Interviewer: The target is NUMOD4 domain-containing protein, a bacterial protein.
Target sequence: MEVKDWENLVLNTEVGSHCFFTLIDDKDISRGYAQIRRAKHFGYNICFTRLYGNKFYFEKIEEGRTQQYINRRK
Starting nanobody, the first baseline, with residues numbered in order along the chain: QVQLVESGGGLVQAGGSLRLSCAASESIRSFYTIGWFRQAPGPEREFVATINIKNDIEYYRNSVKGRFTISRDNAKNTVYLQMNNMKPEDTAVYYCAASRTPGRLSEKNFAYWGQGTQVTVSS

Predicted starting complex, target first:
Amino acid sequence: MEVKDWENLVLNTEVGSHCFFTLIDDKDISRGYAQIRRAKHFGYNICFTRLYGNKFYFEKIEEGRTQQYINRRK
Amino acid sequence: QVQLVESGGGLVQAGGSLRLSCAASESIRSFYTIGWFRQAPGPEREFVATINIKNDIEYYRNSVKGRFTISRDNAKNTVYLQMNNMKPEDTAVYYCAASRTPGRLSEKNFAYWGQGTQVTVSS
Repeated sequence: MEVKDWENLVLNTEVGSHCFFTLIDDKDISRGYAQIRRAKHFGYNICFTRLYGNKFYFEKIEEGRTQQYINRRK
Repeated sequence: QVQLVESGGGLVQAGGSLRLSCAASESIRSFYTIGWFRQAPGPEREFVATINIKNDIEYYRNSVKGRFTISRDNAKNTVYLQMNNMKPEDTAVYYCAASRTPGRLSEKNFAYWGQGTQVTVSS
């Protein structure tokens, strides 16, 4: 998953909604943690956790500062 | 020319199930996102469910989550919407829609549309 795919996940998951998905390799997993950390820096409240193997859980609990996140400003 | 053709609409009683199909005239792998919008009486088509073709992440409107399931068959170039435990509020024209680019799940960010299929849920 590229940066734009992680942004799409953060932006398009409705608040109070969750999803499951697979991350195939360690670079995608590391990028995922980094991209979720950046989303949290812009105020998104997200639960992102590894369940088992390559299966991950994503939940959007609270919307962040979406305009700043899209523009990549602090 | 991309064509999206919906089928499977109709009349169903509340609590019933219906399955919609969207056949694409080309490989659905050419899209970034494909799925379903609906239009009830009112000005806008609302997002219902979409699937990202590259990563298989499914997005659902909260009001249909747990009741509706999106799926795909790449070999048939077809996307499905399984609608269970249907409610009168699900009554709408359902549209298949697709985009080749990332974007918000709103009508204006989708370039490809079907003609729509009527779904009516009676009480």
Everything discussed here, structures and outcomes alike, is computed; nothing has been measured. The first design carries I57W. What does I57 do in the baseline, and how does the mutation fare?

Designer: I57 is in CDR2, where its greasy side chain rests against the target's M1, L9 and F21. I57W is predicted to be harmless, ranking about level, so the baseline stays as it is. W57 keeps those neighbors and adds the target's C19, but the pose shifts and the binder's Y32 loses its hydrogen bond to the target's D5. The likely reason for the tie is that a large aromatic still suits this greasy patch, while the gains and losses elsewhere roughly cancel.

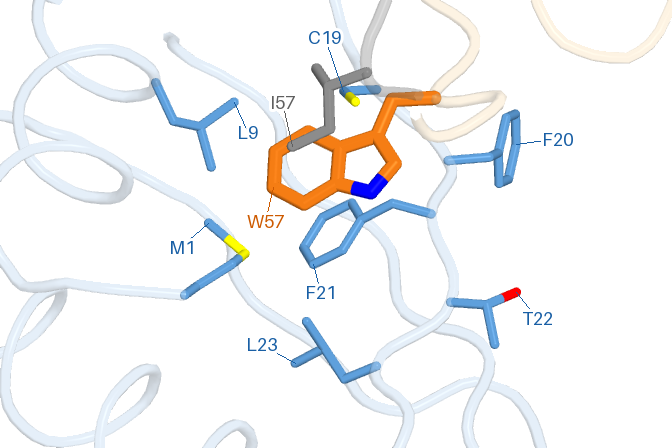
Close-up of I57W, with the old side chain in gray, the new one in orange and target residues including M1, L9, C19 and F21 in blue. These views use one predicted model apiece and draw its polar contacts as dashes; the text follows the consensus of the predictions, so the two can differ.

Interviewer: Next, G103S and L105G go together into the same baseline. What is at stake in that loop?

Designer: Both sit in CDR3, and each makes a hydrogen bond from its backbone to the target's N12. L105 also lays its side chain against N12. The pair ranks worse and is not carried forward. In the new pose, which is a different one, S103 has no steady partner and G105 only comes near the target's E14. Losing the shared hold on N12 probably explains the drop, though the design can't say which mutation matters more.

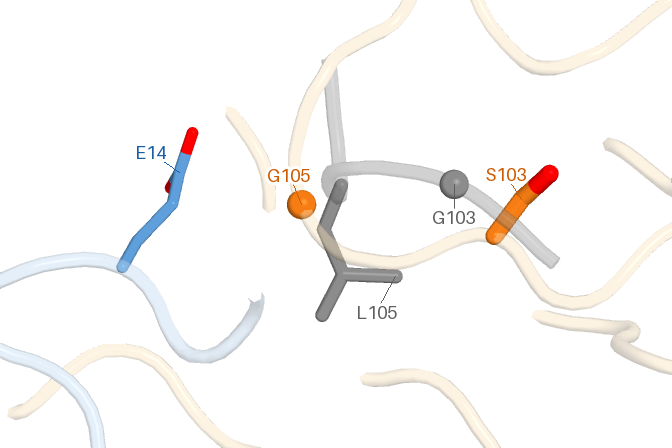
Close-up of G103S and L105G, with the old binder laid onto the new pose and the target's E14 drawn.

Interviewer: What about R104F, one position along?

Designer: R104, also in CDR3, lies against the target's L11. Swapping it for phenylalanine trades a long, positively charged side chain for a flat, greasy one. The prediction is close to neutral, so R104 stays in the baseline. F104 settles against the target's N12 instead, and the pose moves slightly. A plausible reading is that one side chain's packing stands in for the other's, since R104 has no charge pairing here to lose.

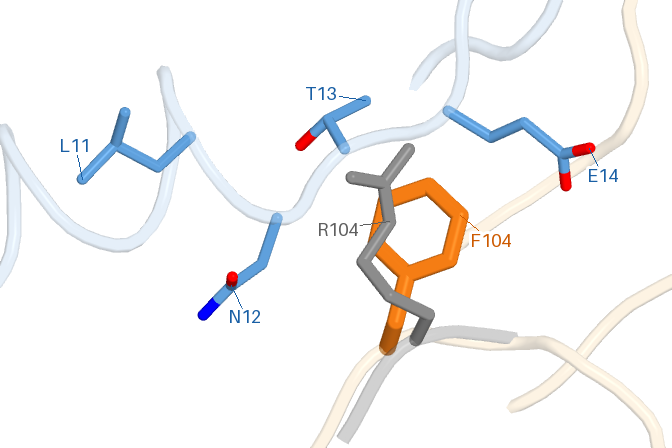
Close-up of R104F, with the old binder laid onto the new pose and the target's L11, N12, T13 and E14 drawn.

Interviewer: The following design changes S99T, near the start of CDR3. Does S99 touch the target?

Designer: No, it has no steady contact there. Even so, S99T is predicted to be helpful, and T99 joins the baseline. The new threonine doesn't reach the target either, so the contacts leave the improvement unexplained.

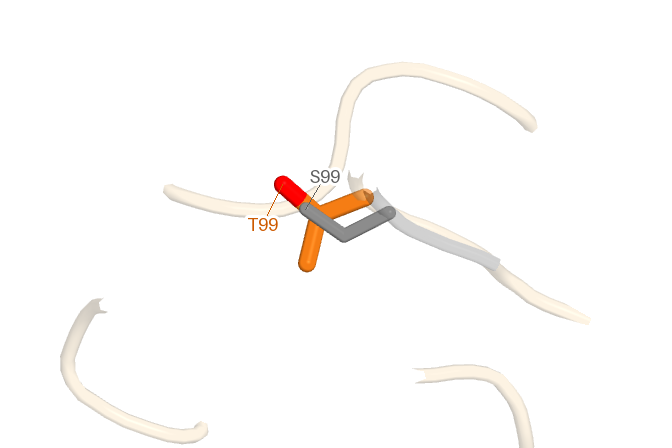
Close-up of S99T, where no target residue is near enough to be drawn.

Interviewer: With T99 in place, L105N and S106Y arrive together. What do the old residues offer?

Designer: L105 has its backbone hydrogen bond to the target's N12 and rests against that residue, while S106 has no steady contact. The new pair ranks far better, and both mutations enter the baseline. Y106 now lies against the target's E14 and hydrogen-bonds to it, while N105 sits loosely near N12 and E14. The pose also shifts: the backbone of E58 pairs with that of the target's F20, though Y32 lets go of D5. Tyrosine's mix of aromatic surface and polar group may suit E14, but the two mutations can't be credited separately.

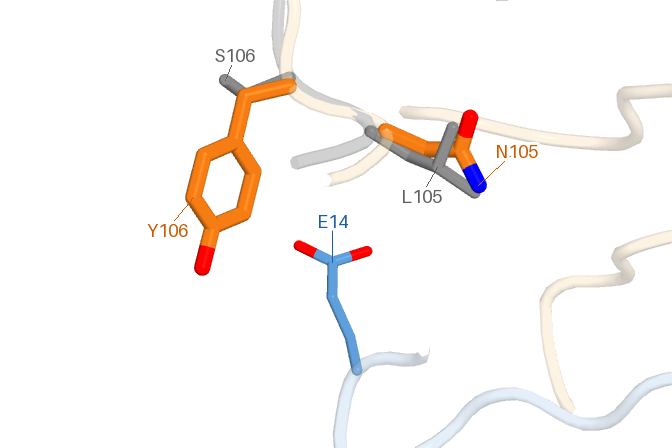
Close-up of L105N and S106Y, with the old binder laid onto the new pose and the target's E14 drawn.

Interviewer: You mention E58. The next mutation is E58L, in CDR2. What happens to that pairing?

Designer: In the baseline, E58 holds the target's F20 through a backbone-to-backbone hydrogen bond. E58L is predicted to be very harmful, so E58 stays. The bond to F20 disappears, and L58 merely comes close to the target's C19. Nearby, the binder's Y60 loses its own backbone pairing with the target's H18, along with its packing against H18 and F20. Y32 regains D5, but that evidently doesn't compensate. Because this mutation stands alone, the fall can be tied to it, probably through the lost backbone pairing.

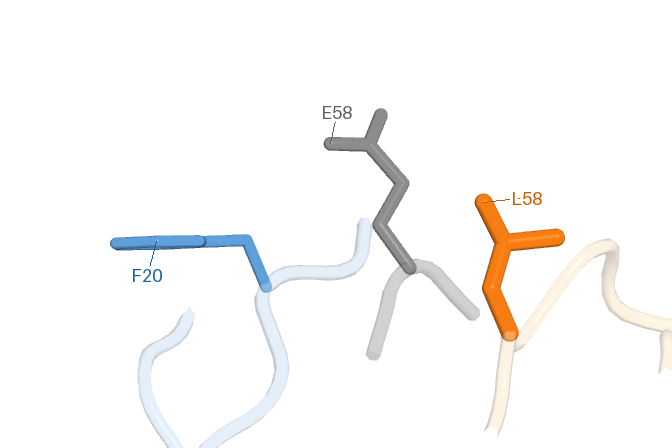
Close-up of E58L, with the target's F20 drawn.

Interviewer: Y59F and G103R come next. Where do those two start from?

Designer: Y59, in CDR2, nestles against the target's L9, T13 and C19. G103, in CDR3, is only loosely near N12. Together the mutations rank far worse, and neither is kept. F59 still meets L9 but swaps its other neighbors for N12, and R103 makes backbone hydrogen bonds to the target's N8 and N12. Meanwhile, the binder's N62 loses a hydrogen bond to the backbone of H18, and R104 no longer rests on E14. Those losses may outweigh the new bonds, but the design doesn't show which mutation causes them.

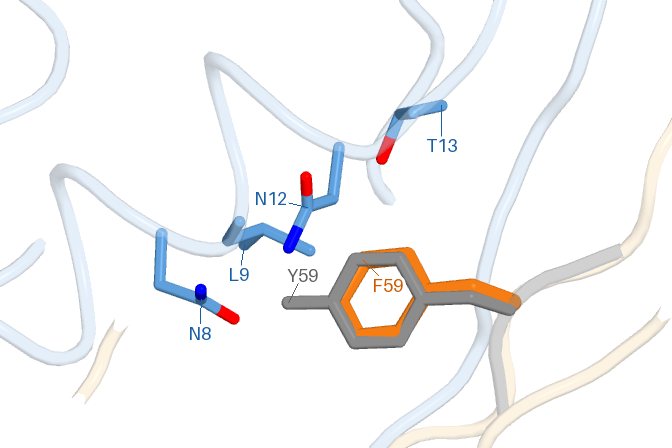
Close-up of Y59F, with the old binder laid onto the new pose and the target's N8, L9, N12 and T13 drawn.

Interviewer: Then N52D and D56L, both in CDR2. Do the originals contribute much?

Designer: Not directly. N52 has no steady contact, and D56 just grazes the target's F20 and F21. The pair ranks better, and D52 and L56 both join the baseline. D52 still touches nothing, L56 stays at the same loose distance from the phenylalanines, and the binder's N55 now rests against the target's M1. A greasy leucine plausibly suits that aromatic neighborhood better than a charged aspartate, though N52D may share the credit.

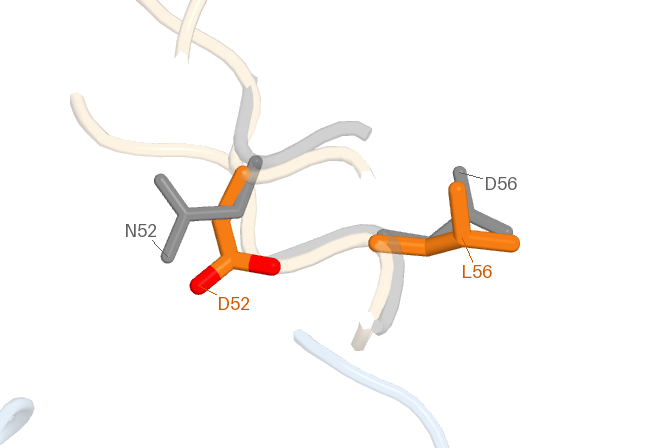
Close-up of N52D and D56L, where no target residue is near enough to be drawn.

Interviewer: The next design puts aspartate back with L56D and adds N105G. What do you see?

Designer: Before the change, L56 sits near F20 and F21, and N105 near N12 and E14, all without firm contact. This combination is predicted to be strongly harmful, so L56 and N105 remain. D56 and G105 keep similarly loose positions, but I57 loses L9, Y59 loses T13, and R104 loses its hydrogen bond to the backbone of the target's L11. Glycine's flexibility may loosen the CDR3 loop, although restoring the charge at 56 could contribute too.

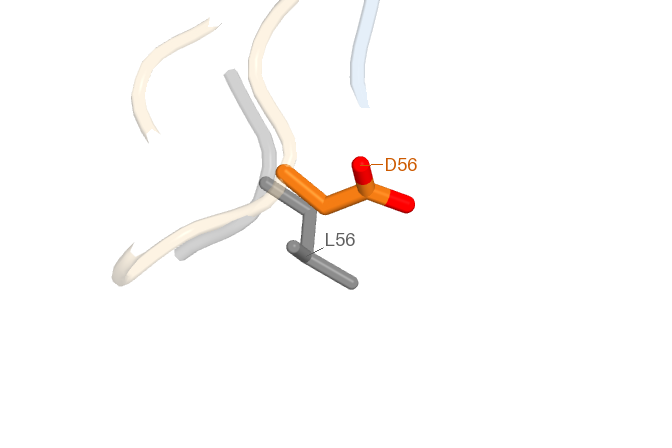
Close-up of L56D, where no target residue is near enough to be drawn.

Interviewer: R29L, in CDR1, is paired with T99V. Are these anywhere near the target?

Designer: Neither R29 nor T99 makes a steady contact. The prediction barely distinguishes this design from the baseline, which is left unchanged. L29 and V99 don't touch the target either, which fits the flat result.

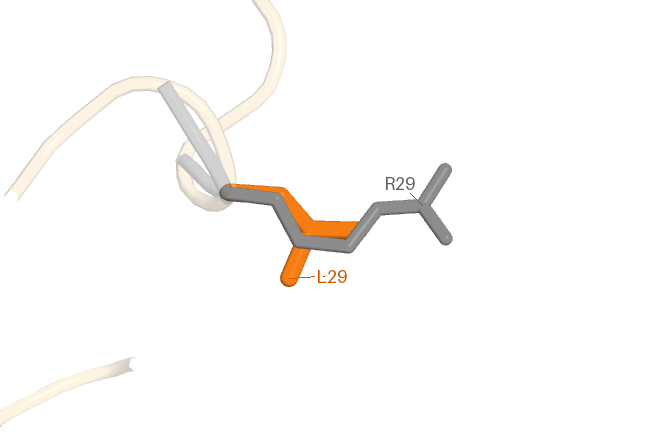
Close-up of R29L, where no target residue is near enough to be drawn.

Interviewer: Now N55L with Y106S. That removes the tyrosine, doesn't it?

Designer: Yes. Y106 has its hydrogen bond and packing on the target's E14, while N55 rests against M1 and D5. The pair is nonetheless predicted to be harmless, and the baseline holds. L55 keeps the same neighbors, S106 only hovers near E14, and the binder's K54 loses its salt bridge with D5. Perhaps leucine's greasy contact with M1 makes up for what goes missing. Either way, the tyrosine's contacts don't look indispensable.

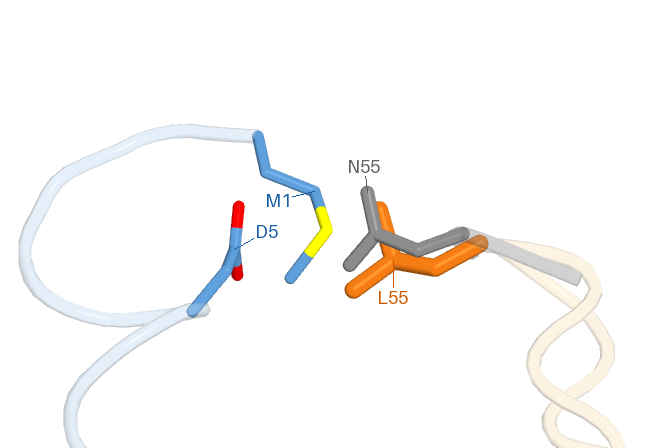
Close-up of N55L, with the target's M1 and D5 drawn.

Interviewer: Y32N is a single mutation in CDR1. What does Y32 hold at this point?

Designer: It makes a hydrogen bond to the target's N8. Replacing it is predicted to change little, and Y32 stays in the baseline. N32 has no steady contact, so the shorter side chain gives up the bond without a visible penalty. That bond probably contributes little to the predicted binding.

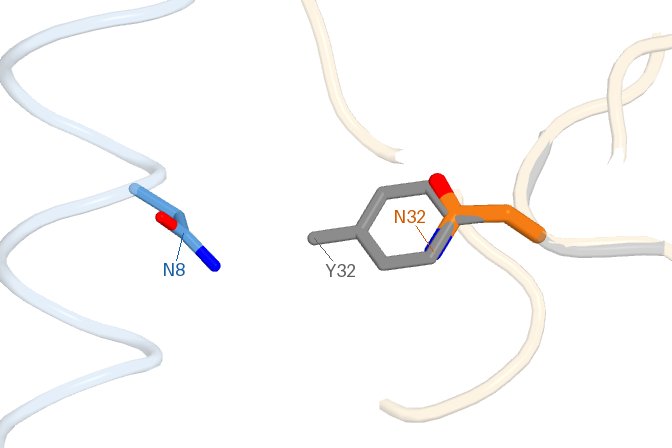
Close-up of Y32N, with the target's N8 drawn.

Interviewer: I57V and Y59D both land in the heart of CDR2. What are they replacing?

Designer: I57 touches M1, L9, C19 and F21 on the target, and Y59 touches L9, T13 and C19. The double mutation ranks far worse and is dropped. The predicted placement is too uncertain for any new contacts to be read. The likelier culprit is Y59D, which puts a negative charge where an aromatic ring meets greasy neighbors, whereas valine is a mild change from isoleucine. The design doesn't prove that split.

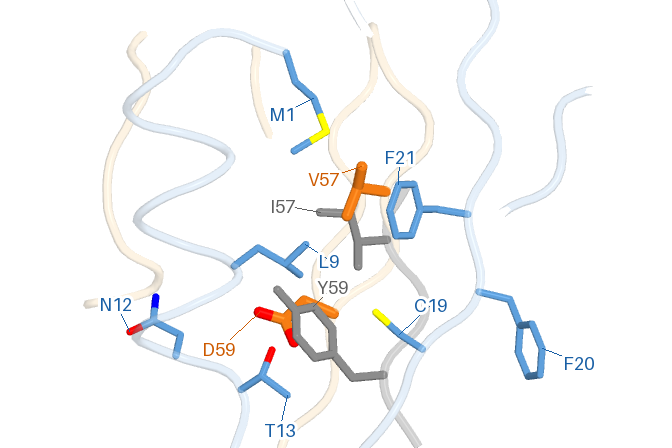
Close-up of I57V and Y59D, with target residues including M1, L9, T13, C19 and F21 drawn.

Interviewer: Back in CDR3, G103I comes with Y106R. How do they compare with the originals?

Designer: G103 lies loosely by N12, and Y106 packs and hydrogen-bonds with E14. The new pair ranks neither clearly better nor clearly worse, so the baseline stands. I103 remains loosely by N12, while R106 forms a salt bridge with E14, as does the binder's R104. Opposite charges attract, so arginine is a reasonable substitute for tyrosine beside this acid.

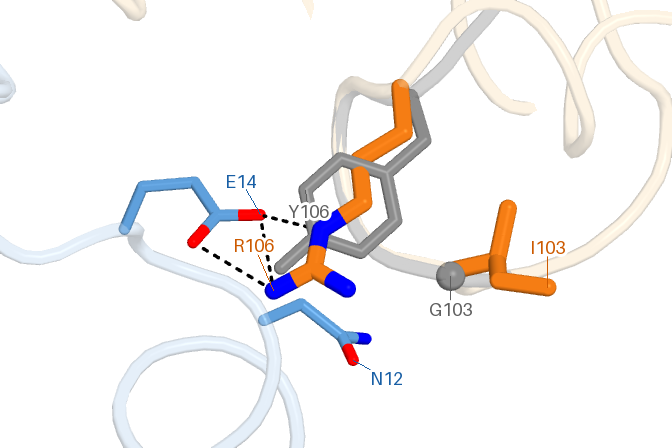
Close-up of G103I and Y106R, with the target's N12 and E14 drawn.

Interviewer: L56Y and N105K are next. Could lysine also exploit E14?

Designer: N105 starts with only loose proximity to N12 and E14, and L56 with the same to F20 and F21. The pair is predicted to be very harmful, and both original residues stay. K105 does pack against N12, T13 and E14, and Y56 remains loosely beside the phenylalanines. But Y59 loses T13, and R104 loses its salt bridge with the target's E63. Losing that attraction between opposite charges may cost more than the lysine's packing brings, with the share due to L56Y unknown.

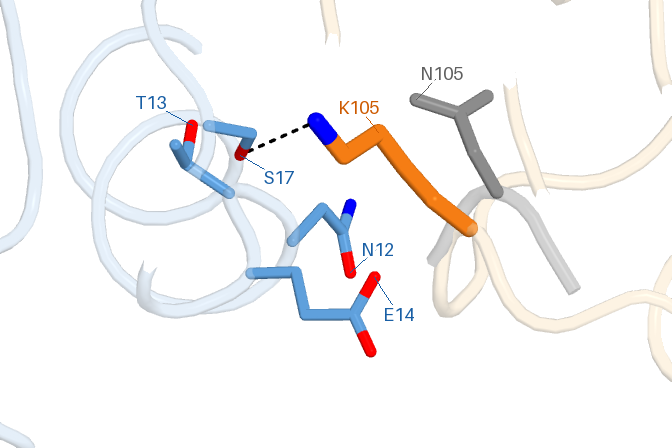
Close-up of N105K, with the target's N12, T13, E14 and S17 drawn.

Interviewer: And G103K with N105Y?

Designer: Again, both old residues only hover near the target, G103 by N12 and N105 by N12 and E14. The design ranks far worse, and the baseline is unchanged. Y105 gains plenty: it packs against T13, E14 and S17 and hydrogen-bonds to S17 and to the backbone of E14. K103 finds no steady partner. Over in CDR2, K54 loses its salt bridge with D5, N55 loses M1, and I57 loses L9. The bulky tyrosine may win its contacts at CDR2's expense, though G103K could be involved.

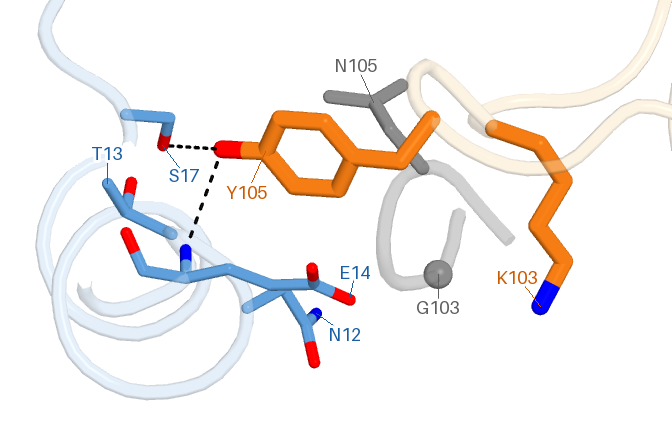
Close-up of N105Y and G103K, with the target's N12, T13, E14 and S17 drawn.

Interviewer: So which design ends up on top?

Designer: The baseline carrying N52D, D56L, S99T, L105N and S106Y. It is predicted to rank far better than the starting nanobody.
Final sequence: QVQLVESGGGLVQAGGSLRLSCAASESIRSFYTIGWFRQAPGPEREFVATIDIKNLIEYYRNSVKGRFTISRDNAKNTVYLQMNNMKPEDTAVYYCAATRTPGRNYEKNFAYWGQGTQVTVSS

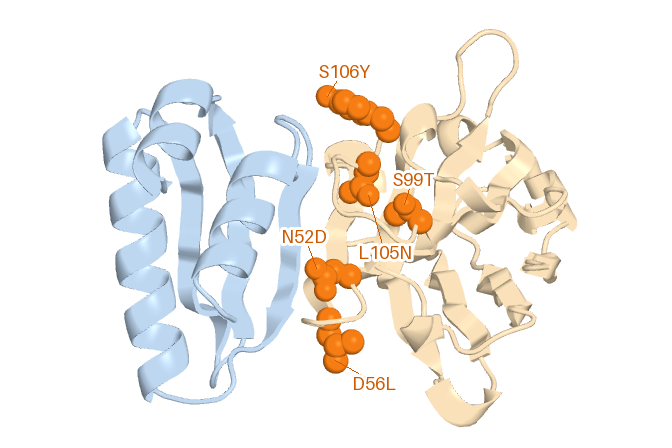
The whole final complex, with the target in pale blue, the binder in pale orange and the side chains that differ from the start shown as orange spheres.

Interviewer: What does this target want from a binder, then?

Designer: The predictions favor a CDR2 that stays firmly seated. Position 57 wants a sizeable greasy side chain against M1, L9, C19 and F21; isoleucine and tryptophan both serve. Position 59 favors tyrosine, since both designs that replace it fall sharply, though always with a partner mutation. E58 is the clearest case: changed alone to leucine, it costs a great deal, so the backbone pairing with F20 and H18 deserves protection. Leucine at 56 looks preferable to aspartate or tyrosine, with the same caution about partners.

In CDR3, asparagine at 105 is best left alone. Glycine, lysine and tyrosine all accompany large losses there, even when they add contacts. Position 106 faces the acidic E14 and is more forgiving: tyrosine, serine and arginine all hold up in their combinations. At 103, arginine and lysine appear only in poor designs, while isoleucine is tolerated alongside Y106R. Positive charge looks useful at K54 and R104, which face D5 and E63, though neither is tested in the final setting. N62 and K65 also make polar contacts and are never varied, so keeping them is simply prudent.

What to avoid is a negative charge in the greasy CDR2 patch, and any new CDR3 contact that loosens CDR2. On these predictions, keeping the whole interface seated matters more than adding one more contact.